Single edits to a minibinder against a Butyrivibrio LXG domain

The target was the LXG domain of a WXG superfamily protein from Butyrivibrio.

Target sequence: MIFSAMMNPEIILLQRKIADYPERIDKMQKRYALVRAPKANNIESAIKGLNAYILQLKVNSGSFDKISEFINADLKRLEELMQEAWNGEDDSKESLQLSHVQLQHAAATVETYCRSIDAQLDGAQVALDKLKLAQKQKKTFDVVNLLAMIEKGDGYTL

Starting binder: MTPEEIAKGKAELAELIEKGEKLIESGKLSEKDKERAKKRIKRDKRRLRIAKFFSAEMMASIFADGIKFIKALLEKVKQ

The two are predicted to dock like this:
């Protein structure tokens, strides 16, 4: 085996960054897992809890959006390096292809979390709007059931 | 899912993104809806750039999500 690819500092640094994404995503997932729908049994408490929940979802959504942008940039650069390796008959082709697969998995994982958060935000916003209307109209509302539906919701399609 | 169905979804999302951007600039959206729309459209643009790296099922899902959101936004303004 020739060491030419292991001597290219750009490839080494990029591959190290790519290899670190699974751990970074795992840490972000653990933080996101702490974000739970509020528990309340009256409209005022539910509105307060939903506002806090929505804020936490937005923070986590921003974090996943940011790492997705880093992954997208790295995918673009990695593809350029793979093309150069192909044209130059570089021995790094297999190593770069492995990094490409790793990065694809990271991208898909992040997008799955983004989809989950989008669904939760959409459901929480609908619930918040319904509760604010009920409060304005001085009507009762089955708050416990509404919040349970948010906890189980697959997004704004519910 | 056929490659043609995926391509149609991608093209539809791209067209709707342009309409959504025009709606944002129109001033017809509330400040809350404008902020939300900007974030979702930025995410949809990113997804279009990296879509080729996802499974057909994943691509279909993310395109459908973006299409659904922007159509709902456009319909809200028509009302």
């Amino acid at each position: 085996m020739i060491f030419s690819a292991m001597m290219n500092p750009e490839i080494i640094l990029l591959q190290r960054k790519i290899a670190d994404y699974p751990e970074r995503i795992d840490k972000m997932q653990k933080r996101y897992a702490l974000v739970r729908a509020p528990k309340a049994n009256n409209i005022e408490s539910a509105i307060k809890g939903l506002n806090a929940y929505i804020l936490q979802l937005k923070v986590n959504s921003g974090s996943f959006d940011k790492i997705s942008e880093f992954i997208n940039a790295d995918l673009k650069r990695l593809e350029e390096l793979m093309q150069e390796a192909w044209n130059g008959e570089d021995d790094s082709k297999e190593s770069l292809q492995l990094s490409h697969v790793q990065l694809q998995h990271a991208a898909a994982t992040v997008e799955t979390y983004c989809r989950s958060i989008d669904a939760q935000l959409d459901g929480a916003q609908v619930a918040l709007d319904k509760l604010k209307l009920a409060q304005k109209q001085k009507k009762t509302f089955d708050v416990v059931n509404l919040l349970a539906m948010i906890e189980k919701g697959d997004g704004y399609t519910l | 899912m056929t490659p043609e169905e995926i391509a149609k979804g991608k093209a539809e999302l791209a067209e709707l993104i342009e309409k959504g951007e025009k709606l944002i600039e129109s001033g017809k959206l509330s400040e809350k809806d404008k902020e939300r729309a900007k974030k979702r459209i930025k995410r949809d643009k990113r997804r279009l750039r990296i879509a080729k790296f996802f499974s057909a099922e994943m691509m279909a899902s993310i395109f459908a999500d973006g299409i659904k959101f922007i159509k709902a936004l456009l319909e809200k303004v028509k009302q």

Nothing here was measured; every structure and outcome came from a computational prediction.

The first design carried D65N, and predicted binding deteriorated sharply against the starting binder, which served as the initial reference. In the binder's third helix, D65 had formed a salt bridge with target R115. Asparagine kept the size but removed the charge, and the binder could no longer be placed reliably on the target, suggesting that the charge pair mattered.

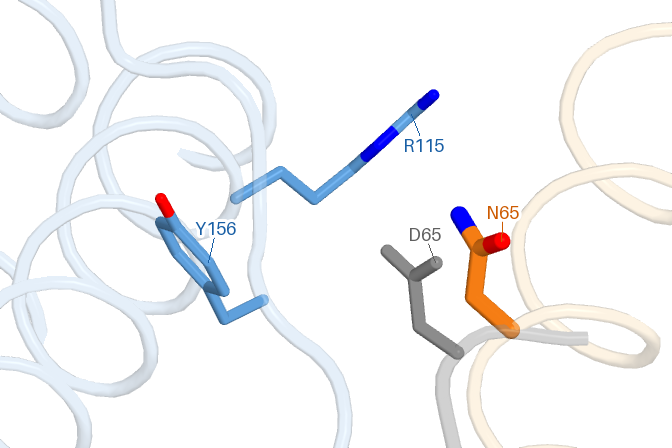
D65N near target R115 and Y156, with the old side chain in gray, the new one in orange and target residues in blue. Only one of the repeated predictions is pictured each time, with dashes for its possible hydrogen bonds; a bond that most other predictions lack is treated as absent in the text.

With R36P, in the binder's second helix, modelled binding dropped. The arginine had paired with target D122, and the proline design had no trustworthy docked position. Proline cannot make that salt bridge and tends to disrupt helices, so either effect could have contributed.

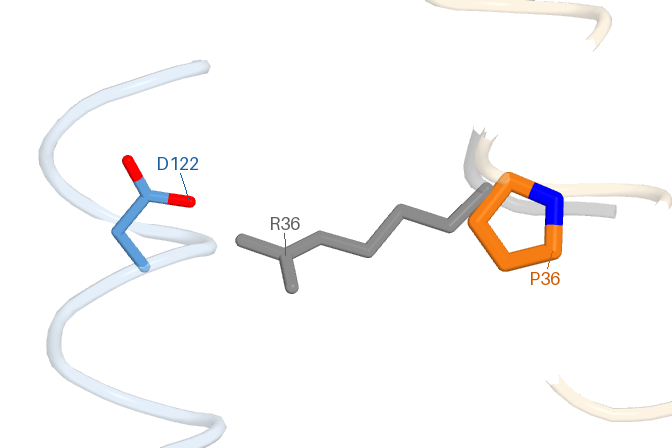
R36P beside target D122.

Given K39W, the design was expected to surpass the reference in binding, and it became the new reference. The lysine, on the second helix, had made no lasting contact, whereas the tryptophan grazed target S61, G62 and D65. Elsewhere, binder M58 lost its packing against target E111. The large ring may have covered a little more surface, but such light contacts hardly explained the gain.

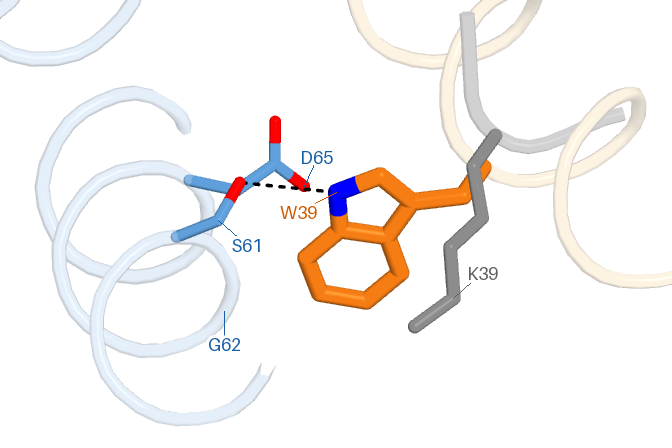
K39W with target S61, G62 and D65.

R47Y left predicted binding far weaker than that of the reference. From the second helix, R47 had lain against target E111 and formed salt bridges to both E111 and D118. With tyrosine, no dependable complex emerged. A neutral ring was presumably a poor substitute for a flexible cation between two carboxylates.

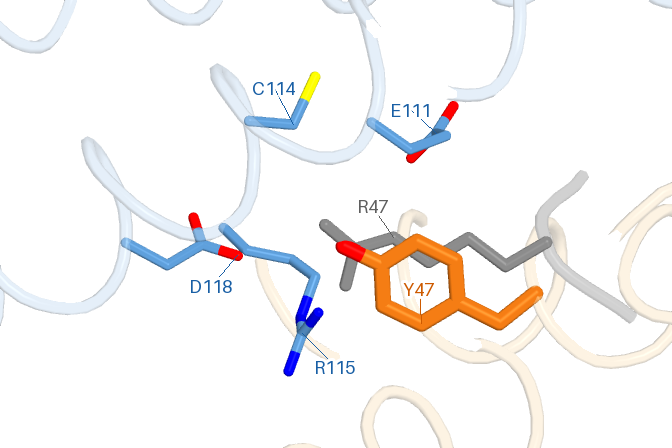
R47Y among target E111, C114, R115 and D118.

The next design tried D65S, and computed binding fell. The salt bridge to target R115 disappeared and serine found no stable partner, although binder S61 picked up a hydrogen bond to R115 and binder R43 settled against target D118. Both neutral replacements at binder position 65 had now cost something, which pointed to the negative charge as the useful feature.

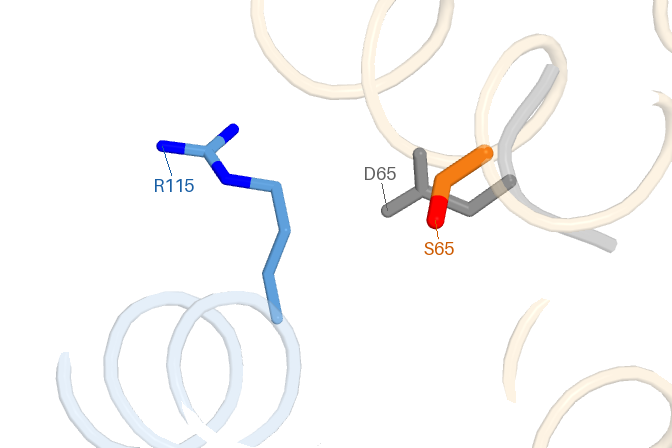
D65S opposite target R115.

With F53Y, the design was predicted to bind better than the reference, and the edit was carried forward alongside K39W. At the end of the second helix, phenylalanine had rested on target L75, E79, H100 and Q104. Tyrosine kept all but H100 and added a hydrogen bond to E79, while binder K52 lost its salt bridge to that glutamate. The hydroxyl seemed to suit a patch that mixed a leucine with polar side chains.

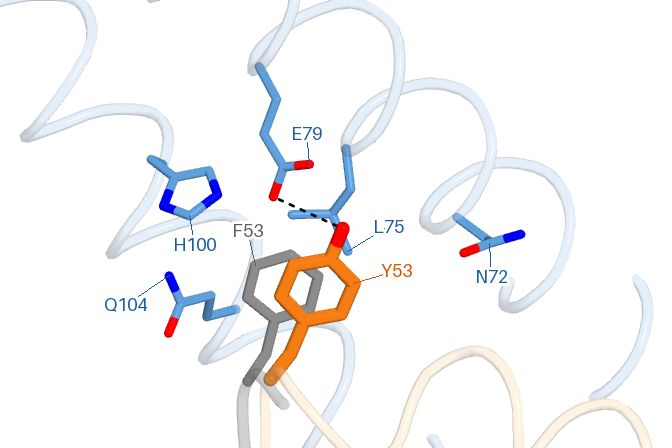
F53Y with target N72, L75, E79, H100 and Q104.

R47F weakened predicted binding relative to the new reference. Phenylalanine still leaned on target E111 but could not make the salt bridges to E111 and D118, and the return of the pair between binder K52 and target E79 did not compensate. Taken with the tyrosine result, this suggested that packing alone was not enough at position 47.

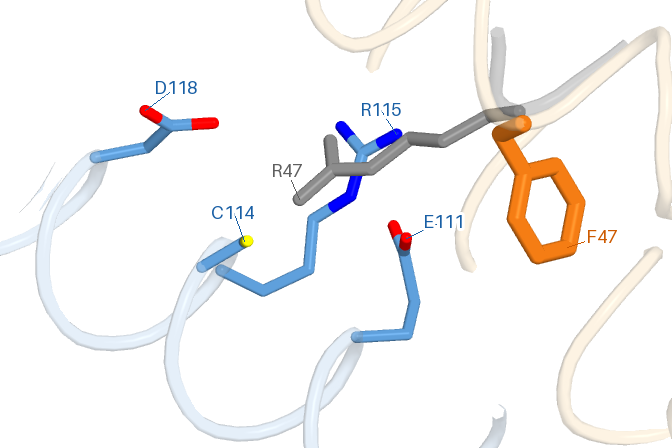
R47F among target E111, C114, R115 and D118.

On trying R40K, modelled binding declined. This second-helix arginine had packed against target D118 and paired with both D118 and D122, whereas lysine only brushed D118. Since the charge was unchanged, the loss probably reflected the reach and breadth of the guanidinium group, which can engage two acids at once.

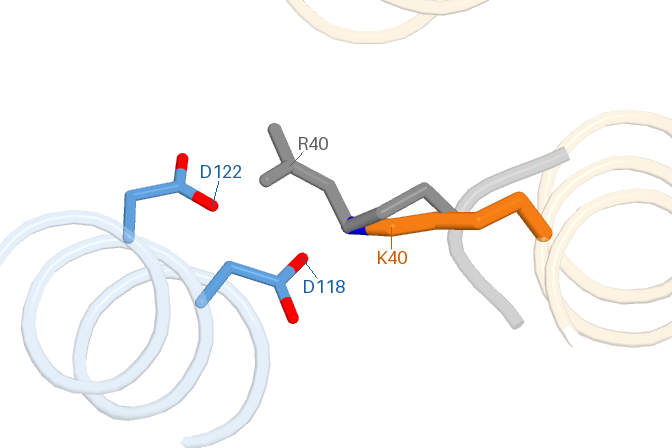
R40K beside target D118 and D122.

Given R46E, the design was expected to fall short of the reference in binding. R46, also on the second helix, had lain along target D65, S68 and E69, with a salt bridge to D65 and a hydrogen bond to S68. Glutamate made only a hydrogen bond to target N72. Reversing the charge likely made the side chain unwelcome on this acidic stretch.

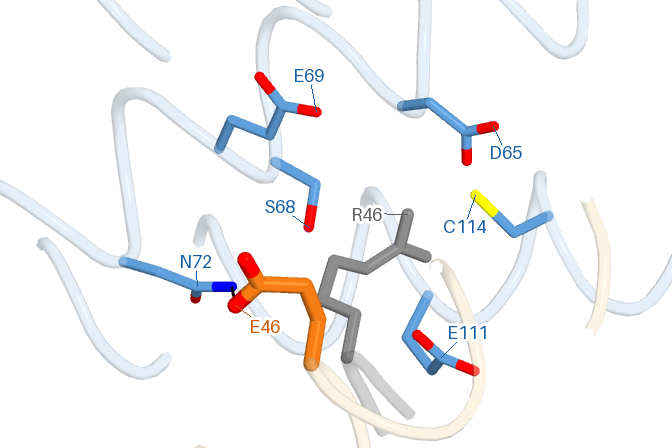
R46E with target D65, S68, E69 and N72.

M58I made predicted binding worse. In the third helix, methionine had packed against target A108, which isoleucine scarcely reached, although binder R36 gained some packing on target D122. A shorter, branched side chain may simply have been less able to extend to a small alanine.

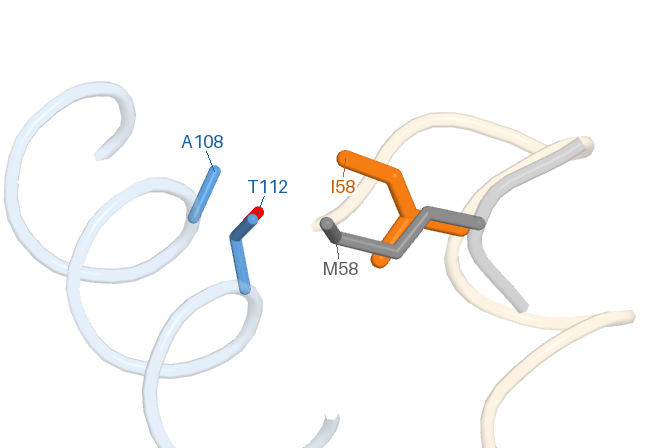
M58I near target A108 and T112.

With R36Y, computed binding rose greatly, and this design, which also held K39W and F53Y, became the reference. Arginine had formed a salt bridge with target D122 and rested against Q125. Tyrosine packed across L121, D122 and Q125 and hydrogen-bonded to both the side chain and the backbone of D122. Around it, binder W39 came onto target L121 and binder K32 gained a hydrogen bond to target Q125.

There were costs: binder D33 approached the like-charged target D129, binder R43 left target C114, and binder R46 let go of target S68. Apparently a well-seated ring with an anchored hydroxyl outweighed them.

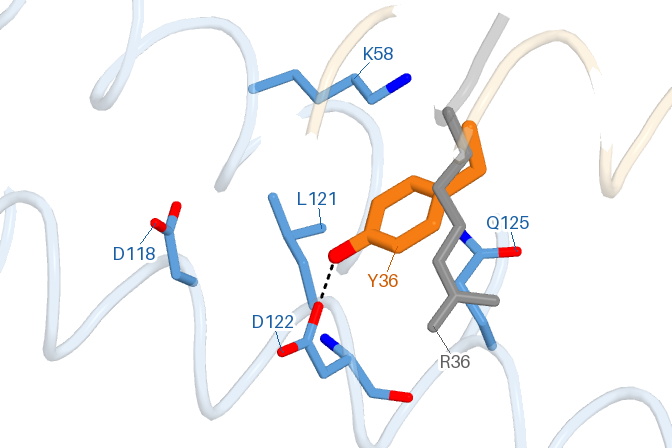
R36Y with target K58, D118, L121, D122 and Q125.

The Y36F design was expected to bind far less well than the reference. Without the hydroxyl, the hydrogen bonds to target D122 vanished, and the ring made only a glancing contact with that residue. Binder K32 also lost its bond to target Q125, and binder R40 its salt bridge to target D118. Because only the hydroxyl had been removed, this argued that it held the ring in place.

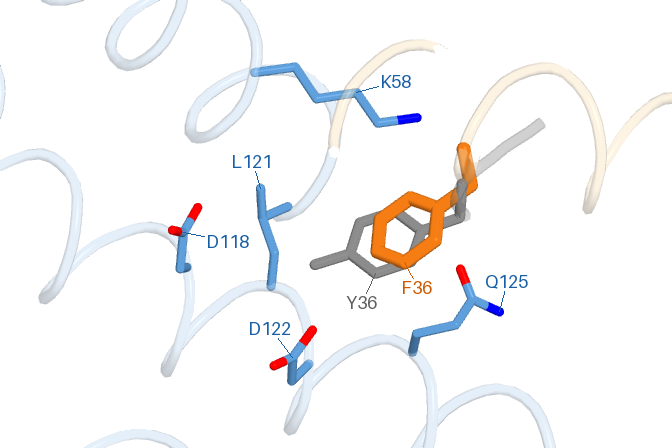
Y36F with target K58, D118, L121, D122 and Q125.

After Y53Q, predicted binding held about steady, and the reference kept its tyrosine. Glutamine stayed against target L75 but gave up the contacts with E79 and Q104. Binder R40 and R46 lost salt bridges to target D118 and D65, respectively, while R46 regained its hydrogen bond to target S68. The contacts did not explain why these losses cost so little, but a ring was evidently not essential here.

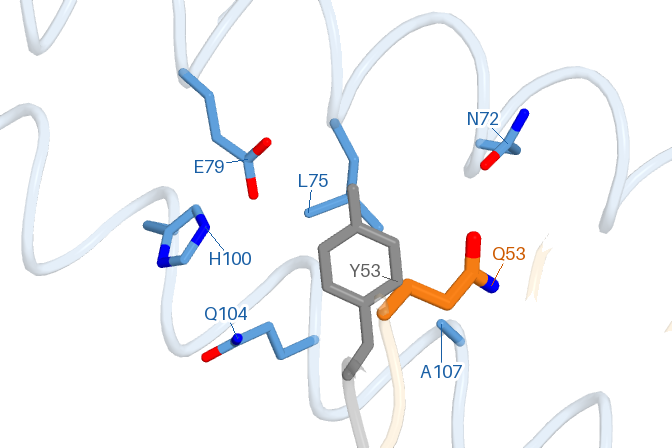
Y53Q near target L75, E79, H100 and Q104.

With Y36T, modelled binding dropped steeply. Threonine made none of the tyrosine's contacts with target L121, D122 and Q125 and merely skimmed target K58. Binder W39 came off target L121 and binder K32 off target Q125, while binder R46 and I50 gained contacts with target S68 and N72. A hydroxyl on a short side chain seemed no more sufficient than a ring without one.

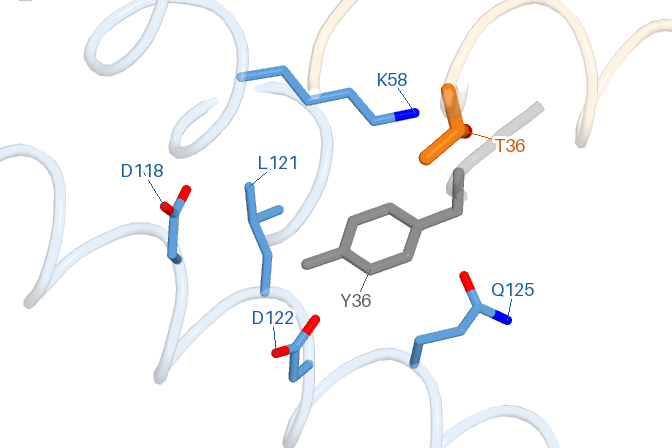
Y36T with target K58, D118, L121, D122 and Q125.

Given W39L, the design was expected to roughly equal the reference in binding, and the tryptophan stayed. Its packing on target L121 gave way to faint leucine contacts with target K58, D65 and L121. Elsewhere, binder F69 met target L158 and binder R46 recovered target S68, while binder K68 and R43 lost packing on target Y156 and D118. These exchanges may have balanced out.

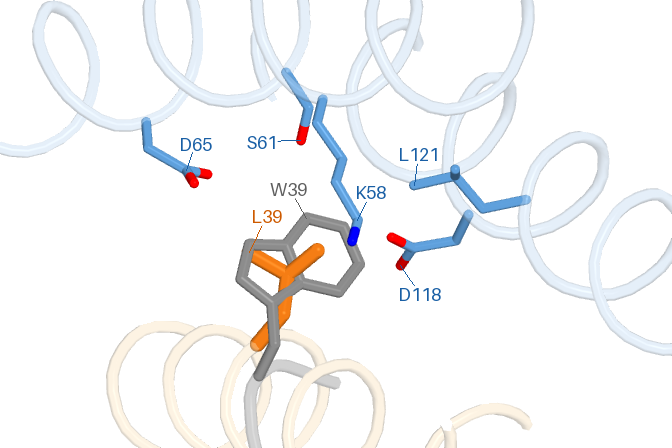
W39L with target K58, S61, D65, D118 and L121.

F54N lowered predicted binding against the reference. From the loop between the second and third helices, phenylalanine had covered target A107, A108 and E111, which asparagine touched only lightly. Binder Y53 also lost its hydrogen bond to target E79, and a new salt bridge from binder R49 to target E69 did not make up the difference. The two alanines offered a nonpolar surface that probably suited a ring better than a small amide.

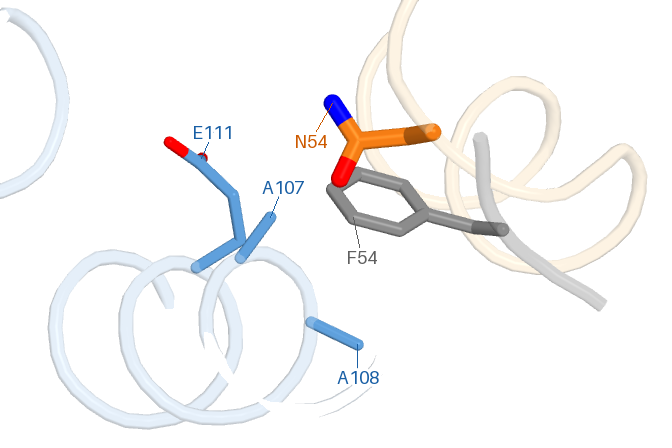
F54N against target A107, A108 and E111.

The best design overall combined R36Y, K39W and F53Y. It was predicted to bind far better than the starting binder, with a confidently modelled interface.

Final binder: MTPEEIAKGKAELAELIEKGEKLIESGKLSEKDKEYAKWRIKRDKRRLRIAKYFSAEMMASIFADGIKFIKALLEKVKQ

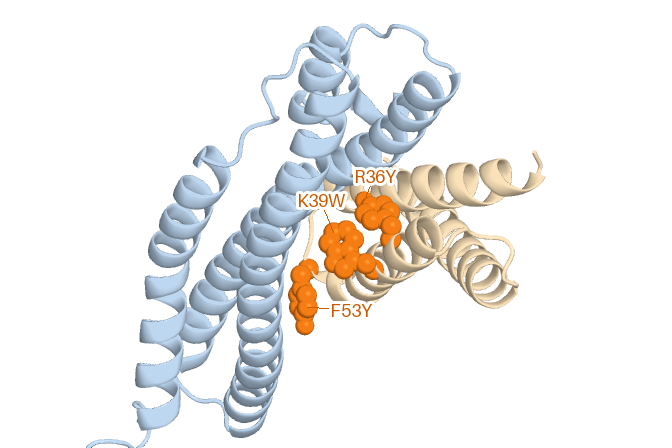
The whole final complex, with the target in pale blue, the binder in pale orange and the side chains from R36Y, K39W and F53Y as orange spheres.

The predictions favored a binder whose second helix laid arginines along the target's acidic residues D65, E111, D118 and D122. Binder R40, R43, R46 and R47 filled that role, although R43 was never edited. At binder position 36 they favored tyrosine, whose ring and hydroxyl together engaged target L121, D122 and Q125. They also preferred an acid at binder position 65, facing target R115, and the large nonpolar F54 and M58 over the patch around target A108.

Binder positions 39 and 53 were more forgiving, accepting tryptophan or leucine at the former and tyrosine or glutamine at the latter. The binder edits to avoid, by these predictions, were proline, phenylalanine or threonine at 36, lysine at 40, a reversed charge at 46, aromatic rings at 47, a small polar residue at 54, isoleucine at 58 and loss of the charge at 65.